# A minibinder against a Gemmatimonadota protein-tyrosine-phosphatase

The surface covered on this Gemmatimonadota protein-tyrosine-phosphatase was a hydrophobic patch of helix and strand, bordered by loops and charged side chains. A 67-residue minibinder laid its first helix across the patch, while its second helix met a neighbouring loop.

Target sequence: MSGPRARVLFVCTGNTCRSPMAEAIARAELERRGWSGLEVGSAGTSAYPGQPASGGALRAAERHGLDLSAHRARPLTPELVAETDLLLAMTQSHWTQARWMGAGERAVMLTEFASGEVGAGVPDPFGGGDDEYEETFRALETLVRAALDRLAREAHATPGPASPDDPGASADPLGSEEPGKGP

Starting binder: EDLFKRYSRYLAQEIIFRVLGVLWEANPPKTEEEKKAYENFKKRKKEFQKEFREFEKKYKKEIKKLQ

In silico complex, binder last:
């Protein structure tokens, strides 16, 4: 199927730890859900081209049934940014750098997109042991699933106040749903 | 809740509508349920765009300072 595609790009620093894991998780989730038209990739703000995923990322992914052995790091470039419809940054620094490269409002922190939280982002496991990589993998798994769940909910939501701001009602300053996603 | 957080949520929601638009193009609705969801999506997108434009107009000067 070669129709229109929305391109999602996960961005971290080296493109050897967080963003390859997020990409693999997202690709597996899209396959499991049977979604087409959403193409995922990853890049790094300071990546060396061709570098493999780190050993910690490889092992964490393998423990969860994912294979990163074919991953090769690539730098975030203005050309890649221009091709991207949704850029999911791991931290505010990555978000800022993507915007400097022309991403504009297409860049958002993964944590904000997934949960609506204004947070510090996804911690860097680099230099840590397998426990740190496992924690990061599970956090990314939760965030990526929540991001896709948000897209699914929005695809099936009914008309009405779906806006994060409801200027017509005004009486309810945070009329958003509780902590979860769709009950 | 400050203006920056409100603006950020509008921007995130705009991204969602853009991505969903591409996904509907790639996966045209086939069932009656999917056709209804697609019509709801189009209506929601239109309502959101109007609301966001009104928000931007109302806070035009403040938003320029954030950019």
């Amino acid at each position: 199927m070669s129709g229109p595609r929305a391109r999602v790009l996960f961005v971290c620093t080296g493109n050897t730890c967080r963003s390859p894991m997020a990409e693999a998780i997202a690709r597996a989730e899209l396959e499991r859900r049977g979604w087409s038209g959403l193409e995922v990739g990853s890049a790094g703000t300071s990546a060396y081209p061709g570098q493999p995923a780190s050993g910690g990322a490889l092992r964490a992914a393998e423990r969860h049934g994912l294979d990163l052995s074919a991953h090769r790091a690539r730098p975030l470039t203005p050309e890649l940014v221009a091709e991207t419809d949704l850029l999911l940054a791991m931290t505010q620094s990555h978000w800022t750098q993507a915007r400097w490269m022309g991403a504009g409002e297409r860049a958002v922190m993964l944590t904000e997109f997934a949960s609506g939280e204004v947070g510090a982002g996804v911690p860097d496991p680099f230099g840590g042991g397998d426990d740190e990589y496992e924690e990061t993998f599970r956090a990314l798994e939760t965030l990526v699933r929540a991001a896709l769940d948000r897209l699914a909910r929005e695809a099936h939501a009914t008309p009405g106040p779906a806006s994060p701001d409801d200027p017509g009602a005004s009486a309810d300053p945070l009329g958003s749903e509780e902590p979860g996603k769709g009950p | 809740e400050d203006l920056f957080k409100r603006y950020s949520r509008y921007l995130a929601q705009e991204i969602i509508f853009r991505v969903l638009g591409v996904l509907w193009e790639a996966n045209p609705p086939k069932t009656e349920e999917e056709k209804k969801a697609y019509e709801n999506f189009k209506k929601r997108k239109k309502e959101f765009q109007k609301e966001f434009r009104e928000f931007e107009k109302k806070y035009k000067k403040e938003i320029k300072k954030l950019q």

All structures and effects on binding here came from computation, not experiment. Each round made substitutions in the binder and compared the result with the parent sequence, the best design up to that point.

1. I16D/R18E greatly reduced predicted binding. Binder Ile16 had rested against target Phe113, Arg150, Leu151 and Glu154, while Arg18 grazed target Asp85 and Arg106. The variant could not be placed reliably. Burying a carboxylate among hydrophobic residues was a plausible cause, as was bringing another near Asp85.

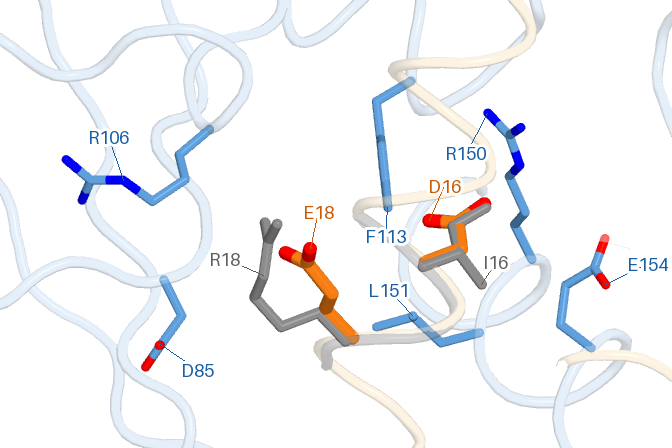
I16D/R18E overlaid on the earlier pose, with old side chains gray, new ones orange, and target residues, including Asp85, Phe113 and Leu151, blue. The close-ups each come from a single predicted structure, whose polar contacts are dashed; a bond that most other predictions lack is treated as absent in the text.

2. S8I/Q13I/V22Y was predicted to be very harmful, and no dependable pose emerged. Isoleucine could not keep binder Gln13's hydrogen bond to target Glu154, and tyrosine may have been too bulky for Val22's place against target Pro4, Arg5 and Ala6.

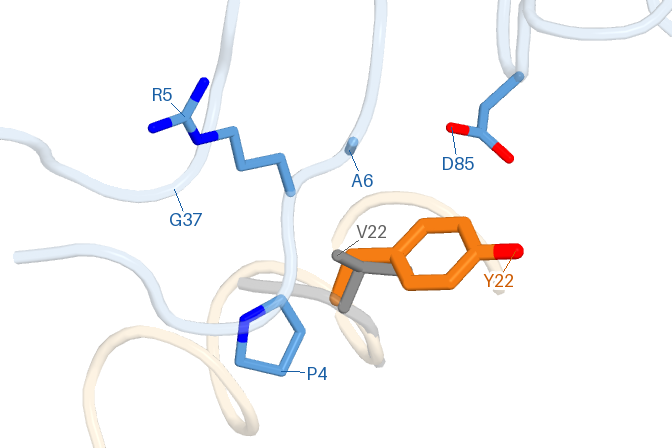
V22Y overlaid on the earlier pose, beside target Pro4, Arg5 and Ala6.

3. Q13W/E51N/K58Y greatly improved predicted binding and became the parent sequence. Binder Trp13 traded a hydrogen bond for packing against target Glu154 and Pro167, Tyr58 reached target Leu174, and Asn51 made no steady contact. The pose shifted, pairing binder Arg18 with target Asp85. The added aromatic surface probably helped, though no substitution was tested alone.

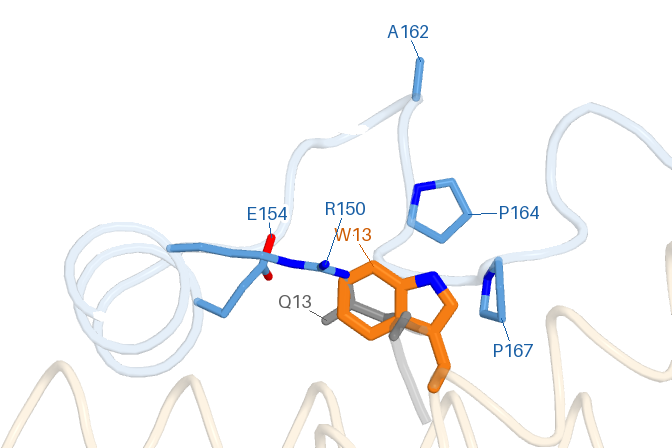
Q13W with target Glu154, Pro164 and Pro167.

4. The predicted effect of E47K/R53K was positive, and both were carried forward. Binder Lys47 only brushed target Gly168 and Ala169, and position 53 had no steady contact before or after, so the contacts did not explain the gain.

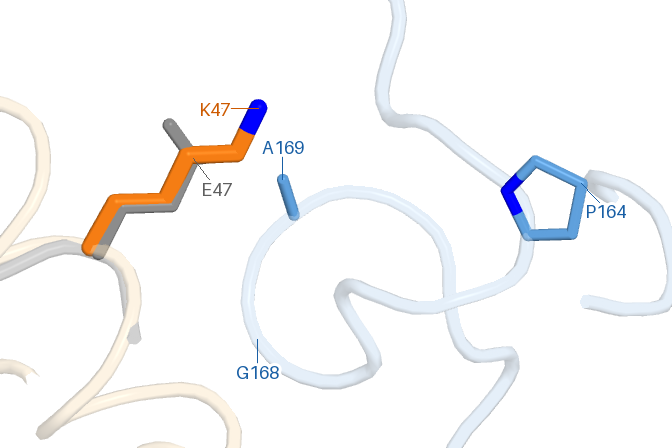
E47K near target Pro164, Gly168 and Ala169.

5. With L23G/R44L, predicted binding fell sharply, leaving no reliable pose. Binder Leu23 had nestled against target Trp35, Leu38 and Leu151, and Arg44 had formed salt bridges with target Glu154 and Asp166. Losing either the hydrophobic side chain or the charge could have been responsible.

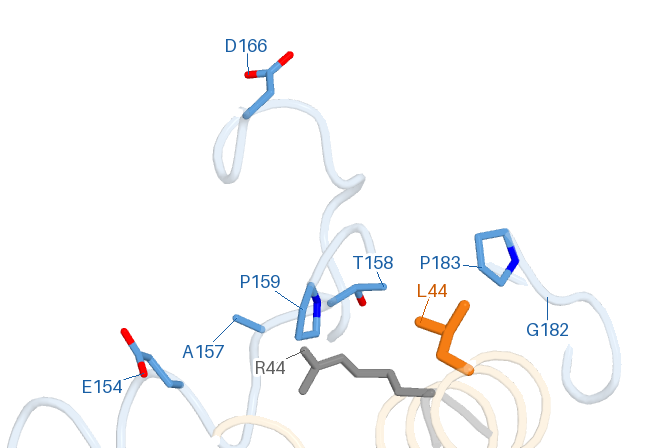
R44L with target Glu154, Pro159 and Asp166.

6. L20A/F48K had a strongly negative predicted effect. Binder Leu20 had spanned target Leu151, Glu154 and Ala155, whereas alanine reached only Ala155. Binder Lys48 exchanged contact with target Gly168 for a salt bridge to Asp166, and the pose moved. New polar contacts apparently could not repay the lost packing.

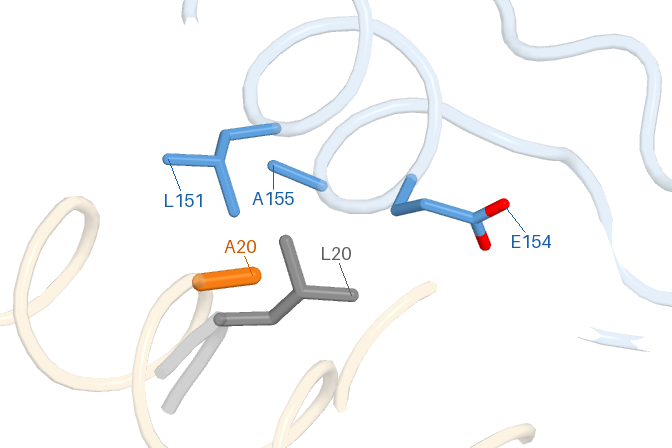
L20A facing target Leu151, Glu154 and Ala155.

7. Predicted binding was much reduced by I15E/F55Y. Binder position 15 kept target Arg106 but lost Glu105, which also lost its hydrogen bond from binder Ser8. Repulsion between the glutamates may have outweighed binder Tyr55's new contact with target Leu174.

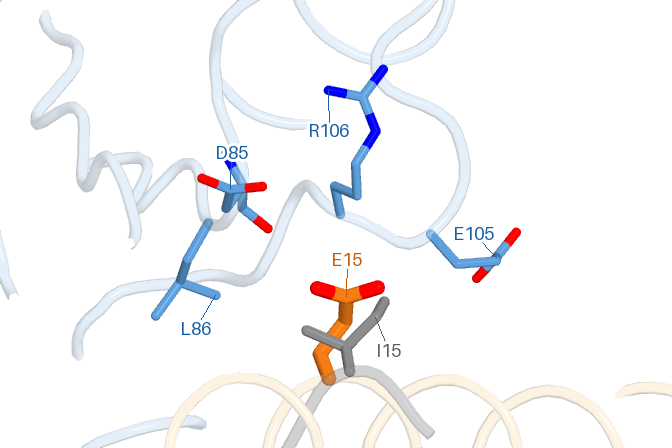
I15E beside target Glu105 and Arg106.

8. A12R/I16L/V19I left predicted binding essentially unchanged, so the parent sequence stayed. Binder Arg12 gained a salt bridge to target Glu105, position 16 switched from target Phe113 to Glu154, and Ile19 touched target Leu86 as well as Leu151. Similar hydrophobic side chains seemed acceptable here, but the added contacts brought no net gain.

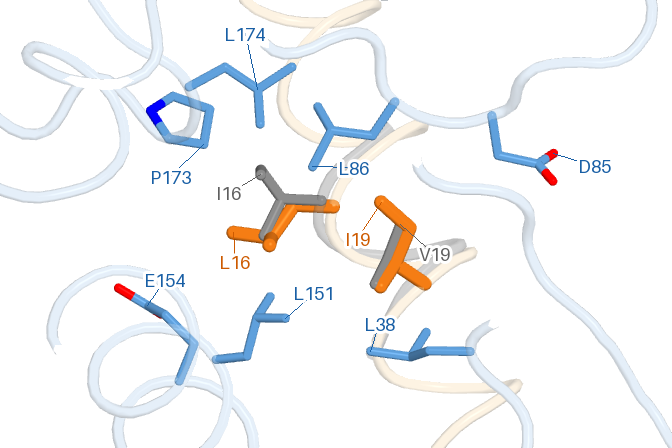
I16L/V19I with target Leu86, Leu151 and Glu154.

9. R9K/V22Q/F48Q was predicted to do considerable harm. Binder positions 9 and 48 let go of target Pro167 and Gly168, respectively, while Gln22 kept target Arg5 and Ala6 but lost Pro4 and Gly37. Thinner packing in several places was the likely cost.

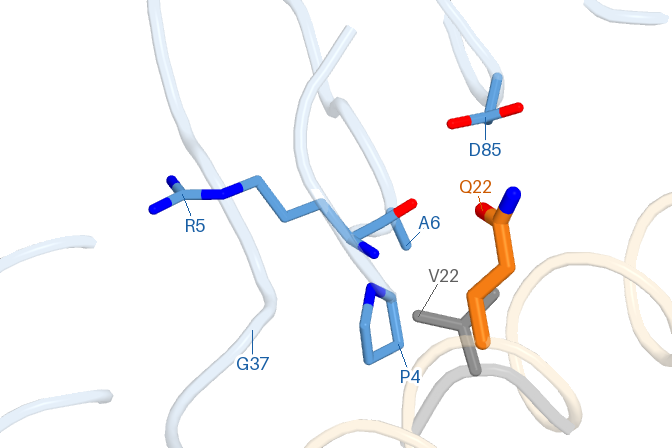
V22Q among target Pro4, Arg5, Ala6 and Gly37.

10. For S8E/L23F, the predicted effect was large and negative. Binder Glu8 replaced a hydrogen bond to target Glu105 with a like-charge encounter. Binder Phe23 touched target Trp35 and Ala155 but no longer Leu38 or Leu151, and the pose shifted, suggesting that the ring fitted poorly.

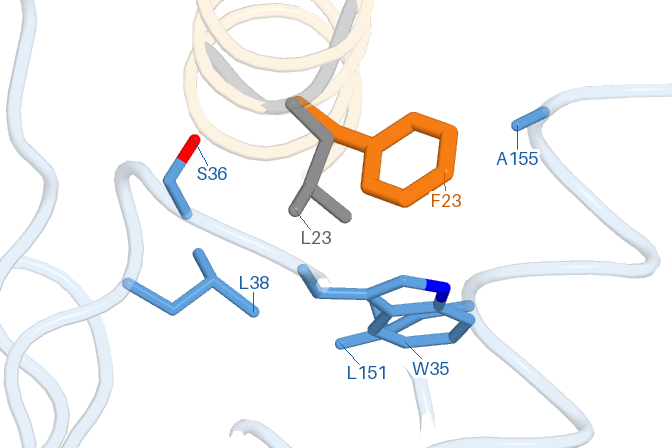
L23F with target Trp35, Leu38, Leu151 and Ala155.

11. I15T/R18K/Y58K was predicted to be about harmless, but was not kept. In a shifted pose, binder Thr15 retained target Arg106, Lys18 preserved the salt bridge to target Asp85, and Lys58 lost target Leu174. This hinted that binder Tyr58 was not the main source of the gain in round 3.

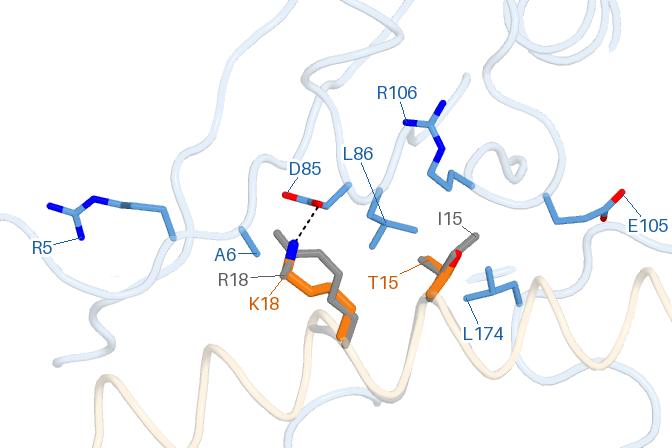
I15T/R18K near target Asp85, Glu105 and Arg106.

12. A12D/L23V lowered predicted binding steeply, and the binder found no convincing placement. Binder Ala12 had sat at the edge of target Glu105, where aspartate might be repelled. Valine may also have been too short to replace leucine against target Trp35, Leu38 and Leu151.

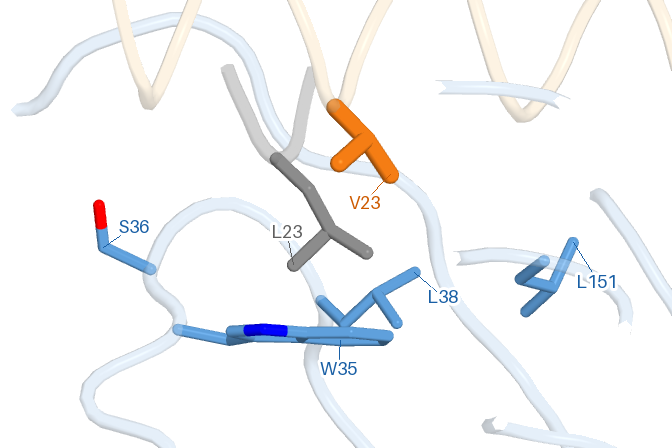
L23V facing target Trp35, Leu38 and Leu151.

13. L20E/V22M/F41V was very harmful in the prediction, with no trustworthy pose. Glutamate brought a charge to binder Leu20's site beside target Leu151 and the acidic Glu154, a likely mismatch. The longer binder Met22, or losing Phe41's light contact with target Ala155, could have contributed.

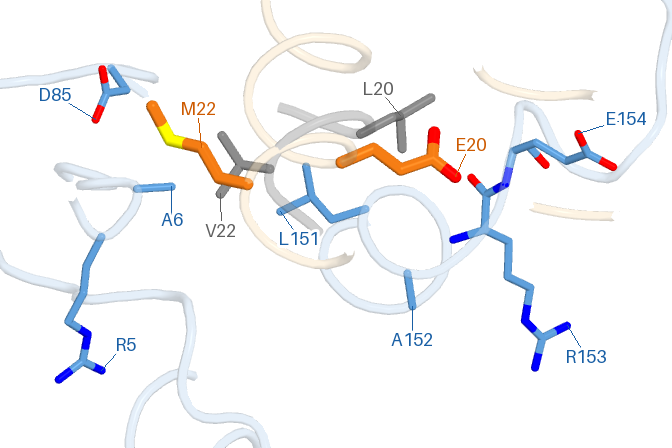
L20E/V22M with target Arg5, Ala6, Leu151 and Glu154.

14. R6Y/W13F/I15T reduced predicted binding, though less drastically. As the pose shifted, binder Phe13 touched target Pro167 and Gly168 but lacked tryptophan's hydrogen bond to the Asp165 backbone. Binder Tyr6 replaced a backbone hydrogen bond to target Pro173 with packing. Since I15T had been tolerated in round 11, these lost bonds were the likelier causes.

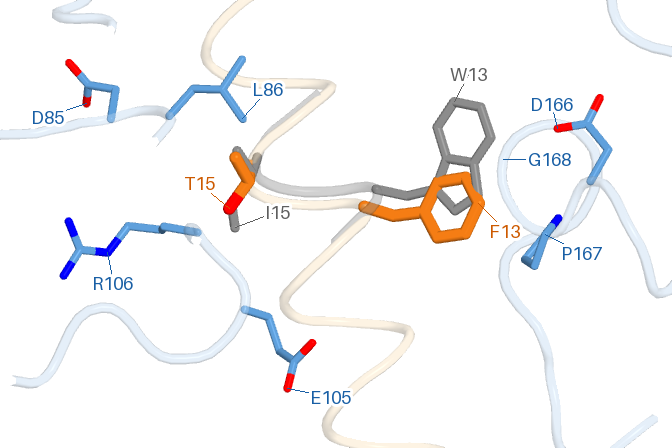
W13F/I15T with target Glu105, Arg106, Pro167 and Gly168.

15. Under L23Y/K47S/F55M, predicted binding dropped far below that of the parent sequence. Like phenylalanine, binder Tyr23 gave up target Leu38 and Leu151 for Ala155, and the pose moved. A hydrogen bond from binder Ser47 to the target Ala171 backbone apparently did not compensate.

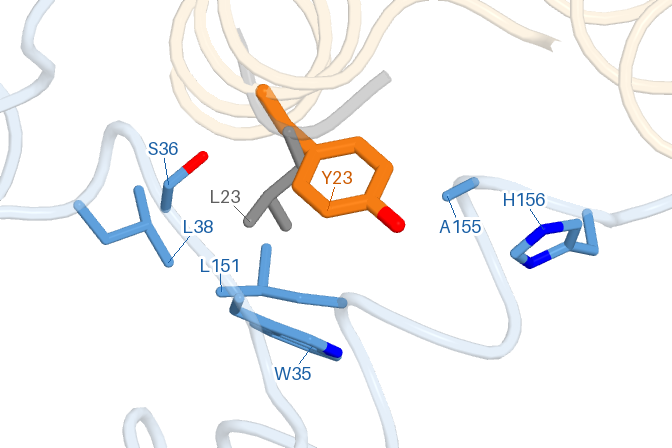
L23Y among target Trp35, Leu38, Leu151 and Ala155.

16. The predicted effect of L23N/F48Y/E54L was strongly negative, and the pose became uncertain. Polar asparagine probably suited target Trp35, Leu38 and Leu151 poorly, although the other substitutions, near target Gly168 and Pro173, could have shared the blame.

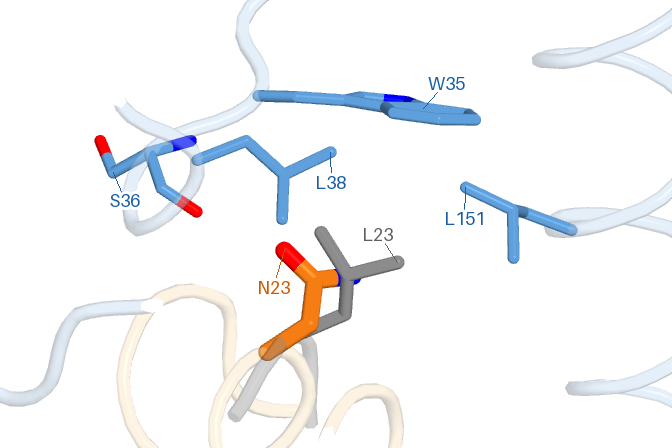
L23N overlaid on the earlier pose, beside target Trp35, Leu38 and Leu151.

17. W13N/N27Q severely reduced predicted binding and gave no reliable complex. Asparagine was presumably too small to cover target Glu154 and Asp165 through Pro167 as binder Trp13 had. Lengthening binder Asn27 may also have disturbed its hydrogen bond to the target Ser36 backbone.

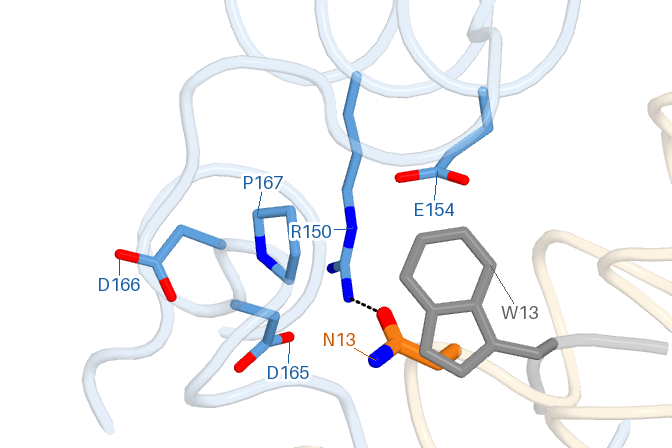
W13N with target Glu154, Asp165, Asp166 and Pro167.

18. R6M/I15L/L20E was predicted to be highly harmful, with no settled pose. As in round 13, a carboxylate facing target Leu151 and Glu154 was a natural suspect, though methionine also lacked binder Arg6's means of hydrogen bonding to target Pro173.

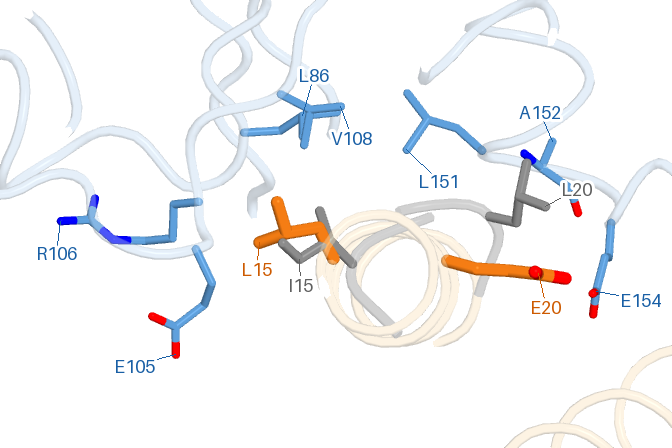
I15L/L20E with target Glu105, Arg106, Leu151 and Glu154.

The best design was the one from round 4, carrying Q13W/E47K/E51N/R53K/K58Y, and its predicted binding was greatly improved over the start.

Final binder: EDLFKRYSRYLAWEIIFRVLGVLWEANPPKTEEEKKAYENFKKRKKKFQKNFKEFEKYYKKEIKKLQ

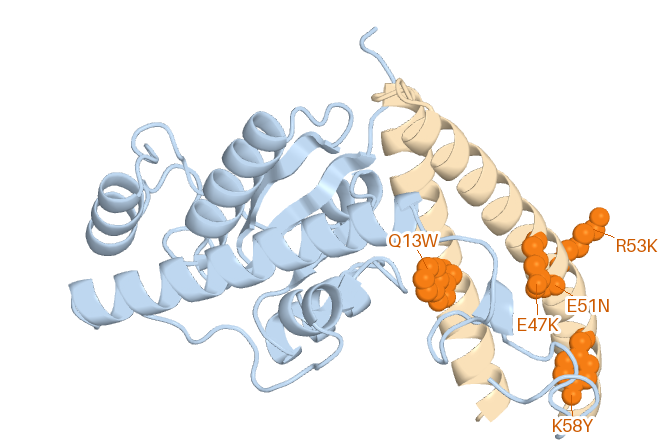
The final complex, with the target pale blue, the binder pale orange, and side chains that differ from the start as orange spheres.

For this target, the predictions favored an aliphatic face on the binder's first helix: Ile16, Val19, Leu20 and Leu23 over target Phe113, Leu151, Leu38 and Trp35, with a compact Val22 against target Pro4 through Ala6. Binder positions 16 and 19 accepted similar hydrophobic residues, but every variant replacing Leu20, Val22 or Leu23 fared much worse, always alongside other substitutions.

Around that core, the predictions favored tryptophan at binder position 13, offering both a broad ring and a hydrogen bond donor, a positive residue at 18 for target Asp85, and Arg44 for target Glu154 and Asp166. They argued against shrinking binder Leu20, against small, polar or aromatic residues at 23, and against acidic side chains on the hydrophobic patch or beside target Glu105.